Student: I want to learn what makes a minibinder better against butirosin biosynthesis protein H-like, a protein from Actinomycetes. Here are the two chains we start from.
Target: MTGMAVRYVGDGPNCYADALTMVLGPAGPGPAAIEVLTGSPYGLSLHGPDLPIFCPSGWTPEIGIAAALDLLGWTCERTSGSVDEAVARIARATPTDPVVTGPLEMGLLPHHPSLGQAIGTEHYFVVLGLEGDVVRMHDPRGFPYATLPLDSLLAAWQTDAFVYPVEPFITRSRFRRVREVDLATALRDSLPAAVRWLVGPDAASTAERIARIVEDGLTDSQYKYLVEYTVSGGAGRLGDAAVLLAEIGCAGPARVLEHQARLVGALQHPLMAGDRAAAAALWRELAPTYPRLRDELSLVLREGPAVPVPS
Starting binder: SQLENDKLWAKGMLQYAEQKFKYVPDLAEEIIALLEDLIEVLEELYEEEPDEEIKEVIEEAKALLEEVEEYAQ

Computed backbone of the complex, before any changes:
Amino acid sequence: MTGMAVRYVGDGPNCYADALTMVLGPAGPGPAAIEVLTGSPYGLSLHGPDLPIFCPSGWTPEIGIAAALDLLGWTCERTSGSVDEAVARIARATPTDPVVTGPLEMGLLPHHPSLGQAIGTEHYFVVLGLEGDVVRMHDPRGFPYATLPLDSLLAAWQTDAFVYPVEPFITRSRFRRVREVDLATALRDSLPAAVRWLVGPDAASTAERIARIVEDGLTDSQYKYLVEYTVSGGAGRLGDAAVLLAEIGCAGPARVLEHQARLVGALQHPLMAGDRAAAAALWRELAPTYPRLRDELSLVLREGPAVPVPS
Amino acid sequence: SQLENDKLWAKGMLQYAEQKFKYVPDLAEEIIALLEDLIEVLEELYEEEPDEEIKEVIEEAKALLEEVEEYAQ
Repeated sequence: MTGMAVRYVGDGPNCYADALTMVLGPAGPGPAAIEVLTGSPYGLSLHGPDLPIFCPSGWTPEIGIAAALDLLGWTCERTSGSVDEAVARIARATPTDPVVTGPLEMGLLPHHPSLGQAIGTEHYFVVLGLEGDVVRMHDPRGFPYATLPLDSLLAAWQTDAFVYPVEPFITRSRFRRVREVDLATALRDSLPAAVRWLVGPDAASTAERIARIVEDGLTDSQYKYLVEYTVSGGAGRLGDAAVLLAEIGCAGPARVLEHQARLVGALQHPLMAGDRAAAAALWRELAPTYPRLRDELSLVLREGPAVPVPS
Repeated sequence: SQLENDKLWAKGMLQYAEQKFKYVPDLAEEIIALLEDLIEVLEELYEEEPDEEIKEVIEEAKALLEEVEEYAQ
């Protein structure tokens, strides 16, 4: 049985979910399901002093990828190390046995709008091969079958621009299914971790802090990052979680997630229009939804059909 | 595995508390609450399944908690 060449996927809101969709192929779920299985929708965190990220406090794509693979019954070879070892690993990539590279600093990639300036945004490639010093890859942000000089990849890959430490030159390869897990089961099994991510007041207090920052006025860079990345991605993952949890019978949590998606999506116009009061009001409406979501998820785990009985 | 995912969660939460204290120490009371909740969960995990990495995170979280408490005085 030979492996199939990776089919390009770039229509999800986040690069790691699209990258996993590509490498799991038809045996895996789509990018929305993978995103939700990472746990990313279940919180709000503060990046640096003043930037909201619509993911749980302490969550990173590295944590999310590991969780999603485990829930789906997949393994891979995840390795880090020296630059020479990493180059050797991507040199073995082929279209049927690709290598996922990342996190990369997206702002340092020459084909992205923030060329030459780190912005602290994680990105992931699906590397298909290395021919001399030319990397062949799929970039989930709309660049299928792209090429990149090896030195450009390495410059983005060795960055320390993230607010958390990252192991050097991480690759993932040799993705294998080791258990058959249907999506509904994977989603139900993801709920205990979702409750854990929502422990404490941090998401609610972050929303209140951002409301105050918005009232005081955003810098141009804060505004651009919120409008171009954070709001659309955040609303998207919340909406996807609402749909998927409703489909497995978790109506309570799904209603809260849909409400959160509406509040986050509604930020787009007030932010663009400079309506500080309207934007701040939305952030304040969002704050109490996080303990409400935690309570609804906890209720499902105690009583709901979303938790297997008996296991 | 569940234990490995719990370790990743624990390390992520500690790193976040460290970064929050670095960038927004004026939120010390919230950082204290976060660390107290983290330690409580980790001590329960450790009692059910002792693990050296979990123990290390507990110790680091308690050290950070003392540092933040001293700052908040």
How does this design sit on the target?

Tutor: Two helices joined by a loop lie against it. On the first helix, Trp9 covers target Arg196 and Trp197, Tyr16 reaches target Ser45, Leu46, Ser57, Gly58 and Asp202, and Tyr23 rests on target Gly48 and Pro49. Charge pairs surround these: binder Asp6 with target Arg196, Lys20 with target Asp202, and Asp26, in the loop, with target Arg209. The second helix adds Glu30 at target Ser205, Leu34 at target Asp202 and Asp37 at target Val199. Keep in mind that the structures and the binding outcomes we discuss are all computed; none has been measured.

Student: The first variant is L8K. Leu8, on the first helix, packs against target Ile63. Is this mutation predicted to improve, impair or maintain binding?

Tutor: It likely maintains it, so the starting design stays the best so far. Lys8 makes only slight contact with target Ile63, Ala66 and Ala67, and the hydrogen bond from the Ser1 backbone to target Asp70 disappears. Perhaps Leu8 contributes little here, since losing its greasy contact costs so little in the prediction.

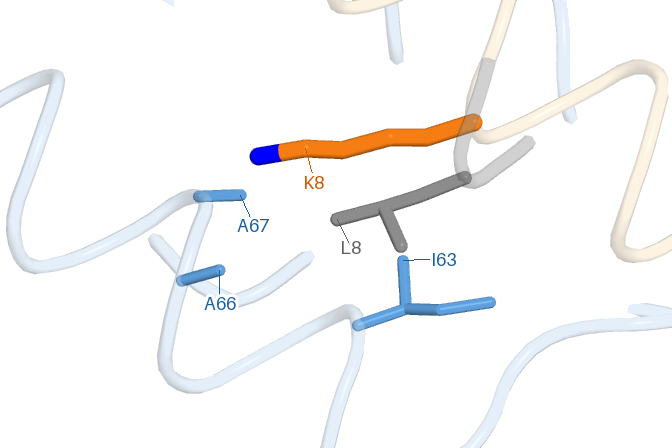
L8K beside target Ile63, Ala66 and Ala67, with the old side chain gray, the new one orange and the target's residues blue. Only one of the repeated predictions is pictured each time, with dashes for its possible hydrogen bonds; the text counts only contacts that most of the models share.

Student: Next is L27M, in the loop, where Leu27 lies on target Arg209. What affinity change is expected?

Tutor: An increase, by prediction, and L27M is carried forward. Met27 still lies on target Arg209. Elsewhere, Lys20 gains a hydrogen bond to target Thr206, Glu30 packs on target Ser205 and Ala33 on target Pro201. Methionine's flexible side chain may suit this spot, though its own listed contact is unchanged.

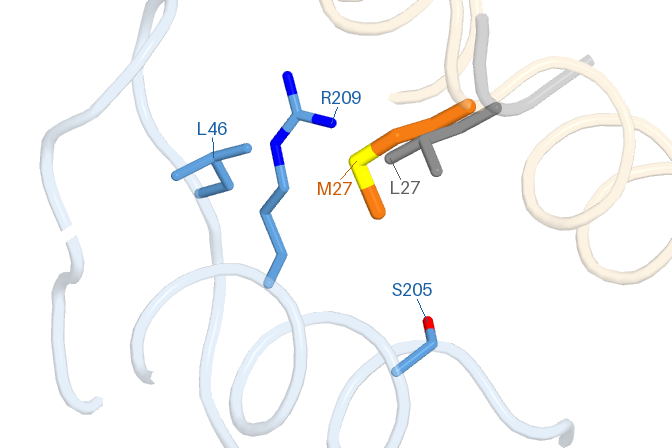
L27M in the binder's loop, near target Leu46, Ser205 and Arg209.

Student: Now W9F/K20E. Trp9 packs on target Arg196 and Trp197; Lys20 pairs with target Asp202 and hydrogen-bonds to target Thr206. Does this variant enhance binding?

Tutor: No, the prediction is a large reduction, so the best design so far keeps Trp9 and Lys20. Phe9 still covers target Arg196 and Trp197, but Glu20 puts a negative charge close to the negative target Asp202. Tyr16 also loses its contacts with Asp202. Charge repulsion is a plausible cause, although the two mutations came together.

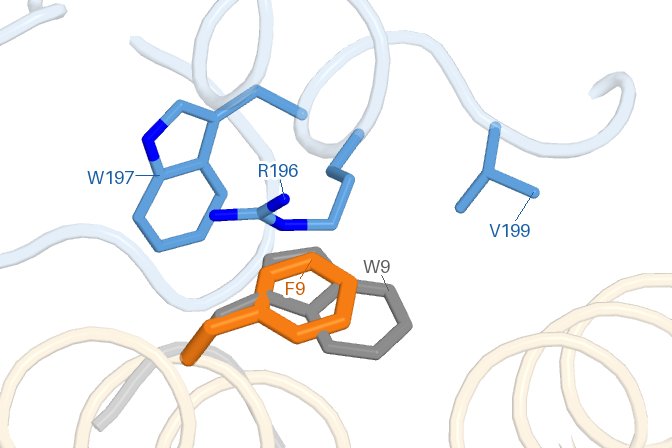
W9F facing target Arg196, Trp197 and Val199.

Student: What about N5M/D6S/D26F? Asn5 only grazes target Ala67 and Asp70, while Asp6 and Asp26 form salt bridges with target Arg196 and Arg209. How should it compare with the best design so far?

Tutor: It is likely much impaired, as modelled, and is not kept. Met5 shifts to target Leu71, Ser6 scarcely meets Arg196, and Phe26 covers Arg209 without a charge to offer. New contacts from Gln2 and Leu8 don't rescue it. Losing two charge pairs may explain much of the drop, but the shares can't be separated.

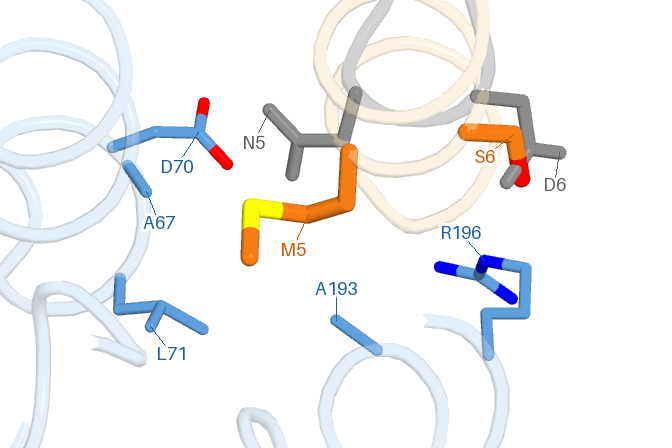
N5M and D6S near target Ala67, Asp70, Leu71, Ala193 and Arg196.

Student: Then D6W/Y23L/D37Y. Asp6 has its salt bridge with target Arg196, Tyr23 packs on target Gly48 and Pro49, and Asp37 touches target Val199. Does this bind more tightly than the best design so far?

Tutor: No; binding is predicted to be far weaker, and all three original residues stay. Trp6 lies on Arg196 but cannot pair with its charge, Leu23 keeps Gly48 and loses Pro49, and Tyr37 still touches Val199. The lost charge pair and the smaller side chain at 23 are both suspects; neither is isolated.

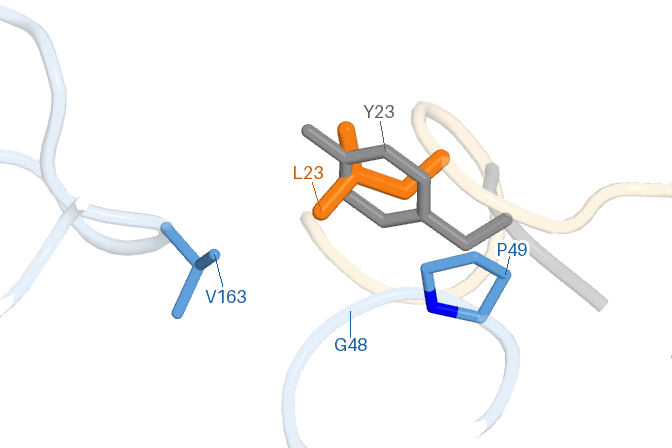
Y23L by target Gly48, Pro49 and Val163.

Student: Hypothetically, would Y16F/K20R/V41A make the binder better or worse? Tyr16 has its broad contacts plus hydrogen bonds to target Asp202 and the backbone of Leu46. Lys20 pairs with Asp202 and bonds to Thr206. Val41, on the second helix, barely reaches target Arg196.

Tutor: Worse, and by a wide margin in the prediction, so the best design so far is unchanged. Phe16 keeps target Ser57 and Gly58 and adds Pro201, but without a hydroxyl it can form neither hydrogen bond. Arg20 turns to the backbones of target Leu46 and Gly48, leaving Asp202 unpaired. Ala41 still hardly touches Arg196. Lost polar contacts around Asp202 are the likeliest reason.

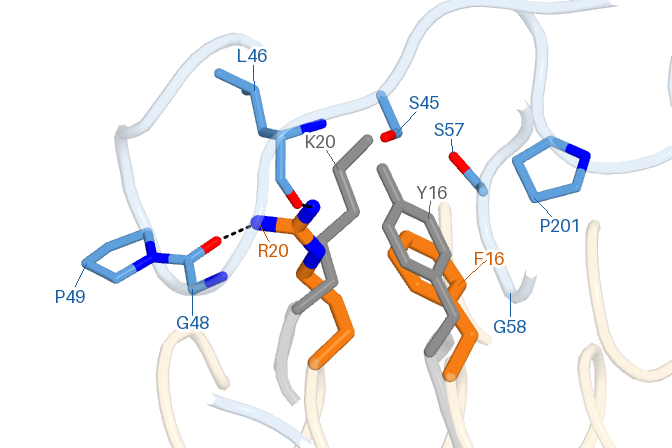
Y16F and K20R around target Ser45, Leu46, Gly48, Pro49, Ser57, Gly58 and Pro201.

Student: V24A/E30K comes next. Val24, in the loop, packs on target Leu46, Pro49 and Arg209; Glu30 packs on target Ser205. Would you estimate better, poorer or equal binding?

Tutor: The variant likely impairs binding, with a large predicted loss, and is dropped. Ala24 only brushes Leu46 and Arg209 and no longer reaches Pro49. Lys30 still packs on Ser205, with its charge reversed. The smaller side chain at 24 probably hurts, but the charge change at 30 may too.

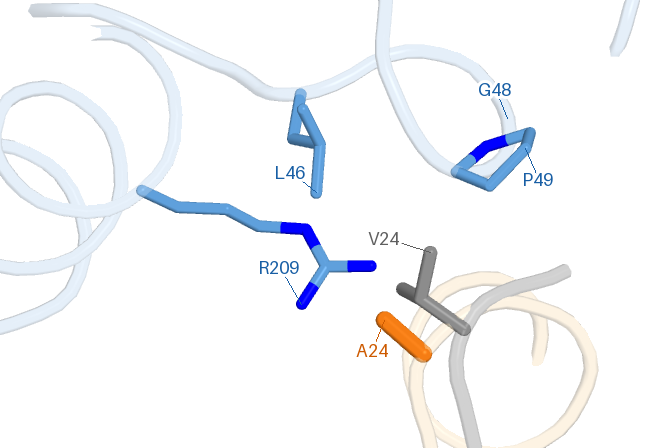
V24A near target Leu46, Gly48, Pro49 and Arg209.

Student: Now L8M/G12S. Leu8 packs on target Ile63, and Gly12, one turn further along, barely meets target Gly58 and Ile63. What change in affinity is expected?

Tutor: An increase, according to the prediction, and both mutations join the best design so far. Met8 touches target Glu62 as well as Ile63, and Ser12 hydrogen-bonds to the backbone of Gly58. Trp9 also gains a hydrogen bond to the backbone of target Ser57, though Met13 loses Trp197 and Gln19 loses Val163. Serine's added hydroxyl is a reasonable explanation, with Met8 possibly helping.

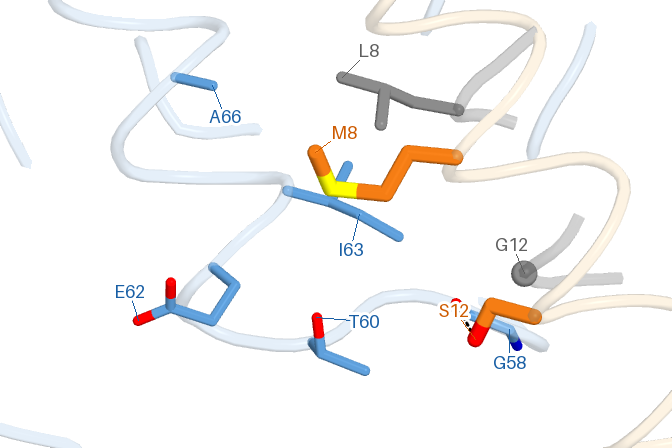
L8M and G12S near target Gly58, Thr60, Glu62, Ile63 and Ala66.

Student: Does S12Q/D26T enhance binding further? Ser12 now holds the backbone of target Gly58, and Asp26 pairs with target Arg209.

Tutor: No, it is predicted to reduce binding greatly, so Ser12 and Asp26 remain. Gln12 packs on target Thr60 and Ile63 but gives up the Gly58 hydrogen bond; Thr26 hardly touches Arg209. Met27 loses Arg209 as well. The missing charge pair at 26 probably matters, while the longer side chain at 12 may add to the harm.

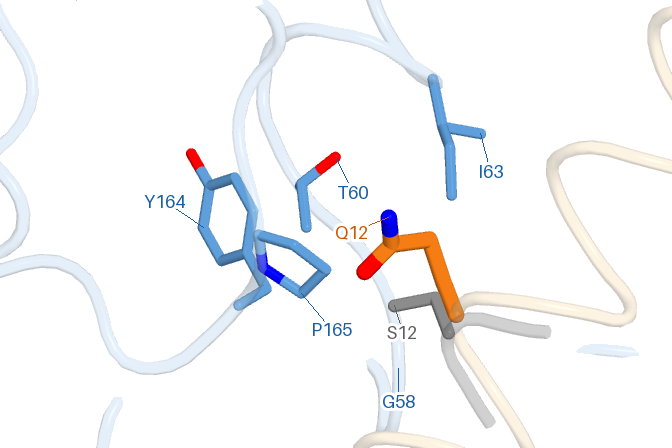
S12Q beside target Gly58, Thr60, Ile63, Tyr164 and Pro165.

Student: Next, Q15F/A33E/L45F. Gln15 packs on target Pro165 and hydrogen-bonds to the backbone of Val163. On the second helix, Ala33 packs on target Pro201 and Leu45 on target Arg196. How should this rank against the best design so far?

Tutor: It is likely impaired, a plain predicted loss, and is set aside. Phe15 covers target Tyr164 and Pro165 but cannot make the side-chain hydrogen bond to Val163. Glu33 and Phe45 keep their partners. Elsewhere, Asp37 loses a salt bridge with target Arg294. Lost polar contacts fit the result, but no single mutation can be blamed.

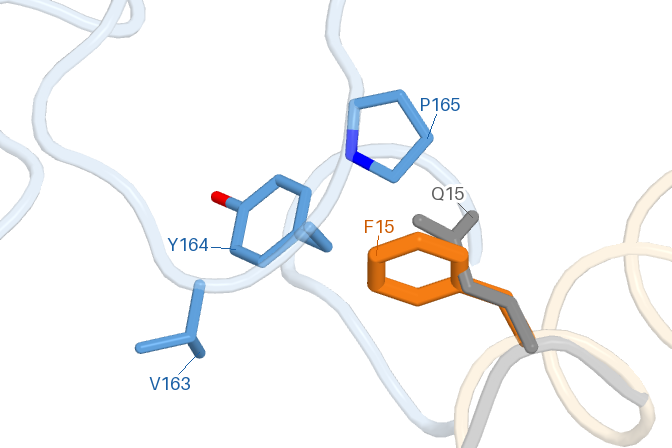
Q15F near target Val163, Tyr164 and Pro165.

Student: W9F returns, now with E30D/V41I and with Lys20 intact. Trp9 packs on target Ile63, Arg196, Trp197 and Val199 and bonds to the backbone of Ser57. Glu30 packs on Ser205, and Val41 now packs on Arg196. Does it bind more tightly than the best design so far?

Tutor: Yes, it is predicted to bind more tightly, and all three mutations are carried forward. Phe9 keeps Arg196 and Trp197 but gives up the other contacts. Asp30 and Ile41 keep theirs, and Met13 regains Trp197. The contacts don't really explain the gain. They do show that Phe9 is compatible with a strong prediction, which casts more suspicion on K20E in the earlier variant.

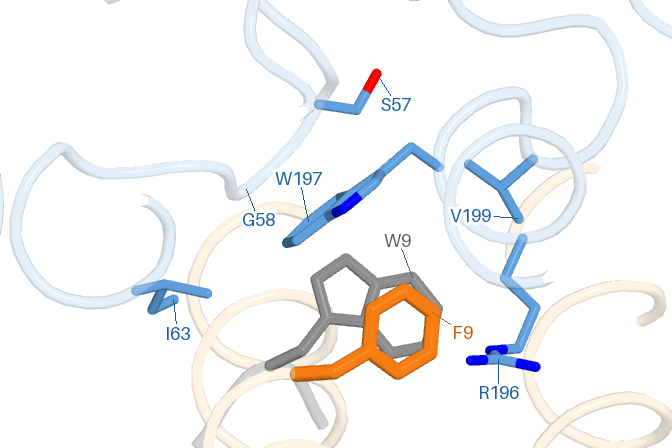
W9F amid target Ser57, Gly58, Ile63, Arg196, Trp197 and Val199.

Student: Would D37F/L45M make this binder better or worse? Asp37 packs on target Val199 and Gly200, hydrogen-bonds to the Gly200 backbone and pairs with target Arg294. Leu45 packs on target Arg196.

Tutor: Worse, with a large predicted drop, so Asp37 and Leu45 stay. Phe37 keeps Val199 but, being uncharged and nonpolar, loses both the hydrogen bond and the salt bridge. Met45 still covers Arg196. That points towards position 37, without proving it.

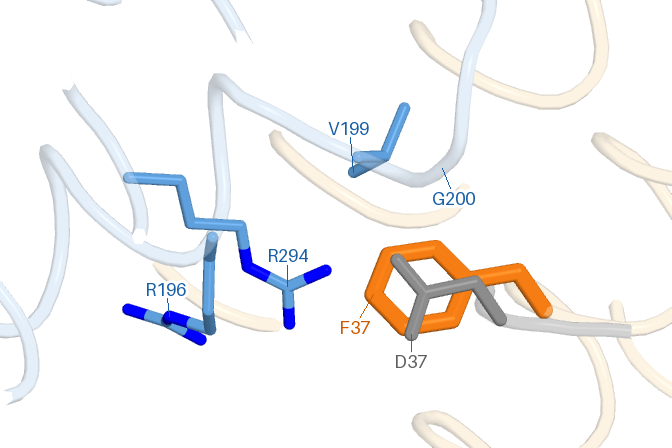
D37F facing target Arg196, Val199, Gly200 and Arg294.

Student: And N5I/L34I? Asn5 lightly touches target Ala66, Ala67 and Asp70, while Leu34 packs on target Val199 and Asp202. Up, down or level?

Tutor: The pair likely maintains binding, so the best design so far is unchanged. Ile5 packs more fully on the same three residues, and Ile34 keeps both of its partners. Swapping one greasy side chain for another of equal size at 34 is mild chemistry, and the extra contact at 5 brings no predicted benefit.

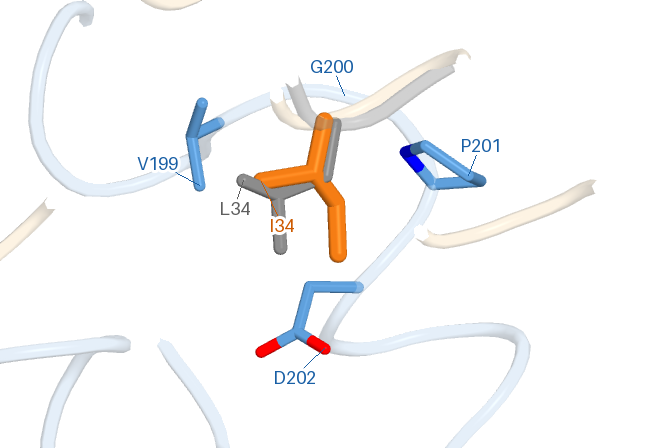
L34I near target Val199, Gly200, Pro201 and Asp202.

Student: Finally, N5Q/D37S/I41A. Asn5 has those light contacts, Asp37 has its hydrogen bond to Gly200 and its salt bridge with Arg294, and Ile41 packs on Arg196. What affinity change is expected?

Tutor: A decrease, plain rather than large in the prediction, so none of the three is kept. Gln5 gains a hydrogen bond to target Asp70, but Ser37 retains only Val199, and Ala41 loses Arg196 for a faint touch on Val199. The lost charge at 37 and the smaller side chain at 41 both plausibly contribute.

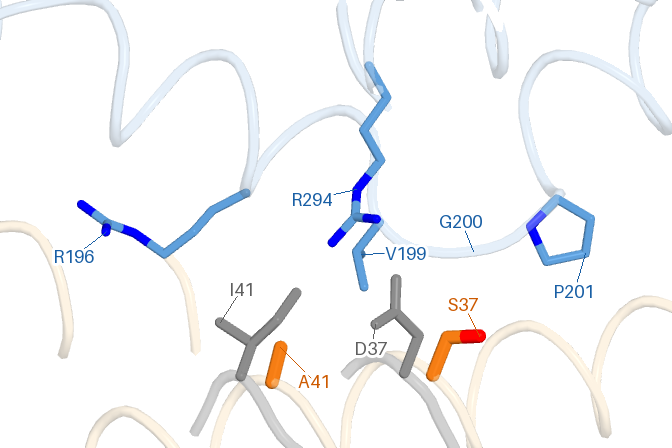
D37S and I41A near target Arg196, Val199, Gly200, Pro201 and Arg294.

Student: So which design ends up as the overall best?

Tutor: The one carrying L8M, W9F, G12S, L27M, E30D and V41I, predicted to bind far better than the starting design.
Final binder: SQLENDKMFAKSMLQYAEQKFKYVPDMAEDIIALLEDLIEILEELYEEEPDEEIKEVIEEAKALLEEVEEYAQ

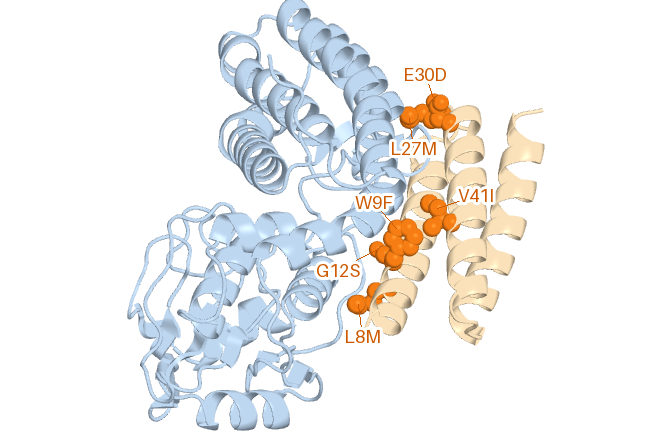
The whole final complex, with the target pale blue, the binder pale orange and the side chains that differ from the start shown as orange spheres.

Student: What does this target want from a binder?

Tutor: The predictions favor charges matched to the target's own. Keep acids at 6, 26 and 37, facing target Arg196, Arg209 and Arg294; every variant that removes one is predicted weaker, though always alongside other mutations. Keep Lys20 by target Asp202: glutamate and even arginine appear only in much weaker variants.

Between those charges, keep Tyr16, which combines packing with hydrogen bonds, Tyr23 over Gly48 and Pro49, and Val24 against Leu46 and Pro49. Gln15 is worth keeping for its hydrogen bond to the Val163 backbone. At 12, a small polar serine looks better than glutamine. At 9, an aromatic side chain serves, and phenylalanine is enough.

On the second helix, favor an aliphatic side chain at 34, leucine at 45, and valine or isoleucine rather than alanine at 41. Aspartate is acceptable at 30, while lysine there is doubtful. Met27 has the clearest support, because it was changed alone. Positions 5 and 8 look more forgiving.

Above all, avoid placing a negative charge near Asp202, or trading a charge pair for greasy contact. Because most mutations came in groups, treat the advice on single positions as likely rather than settled.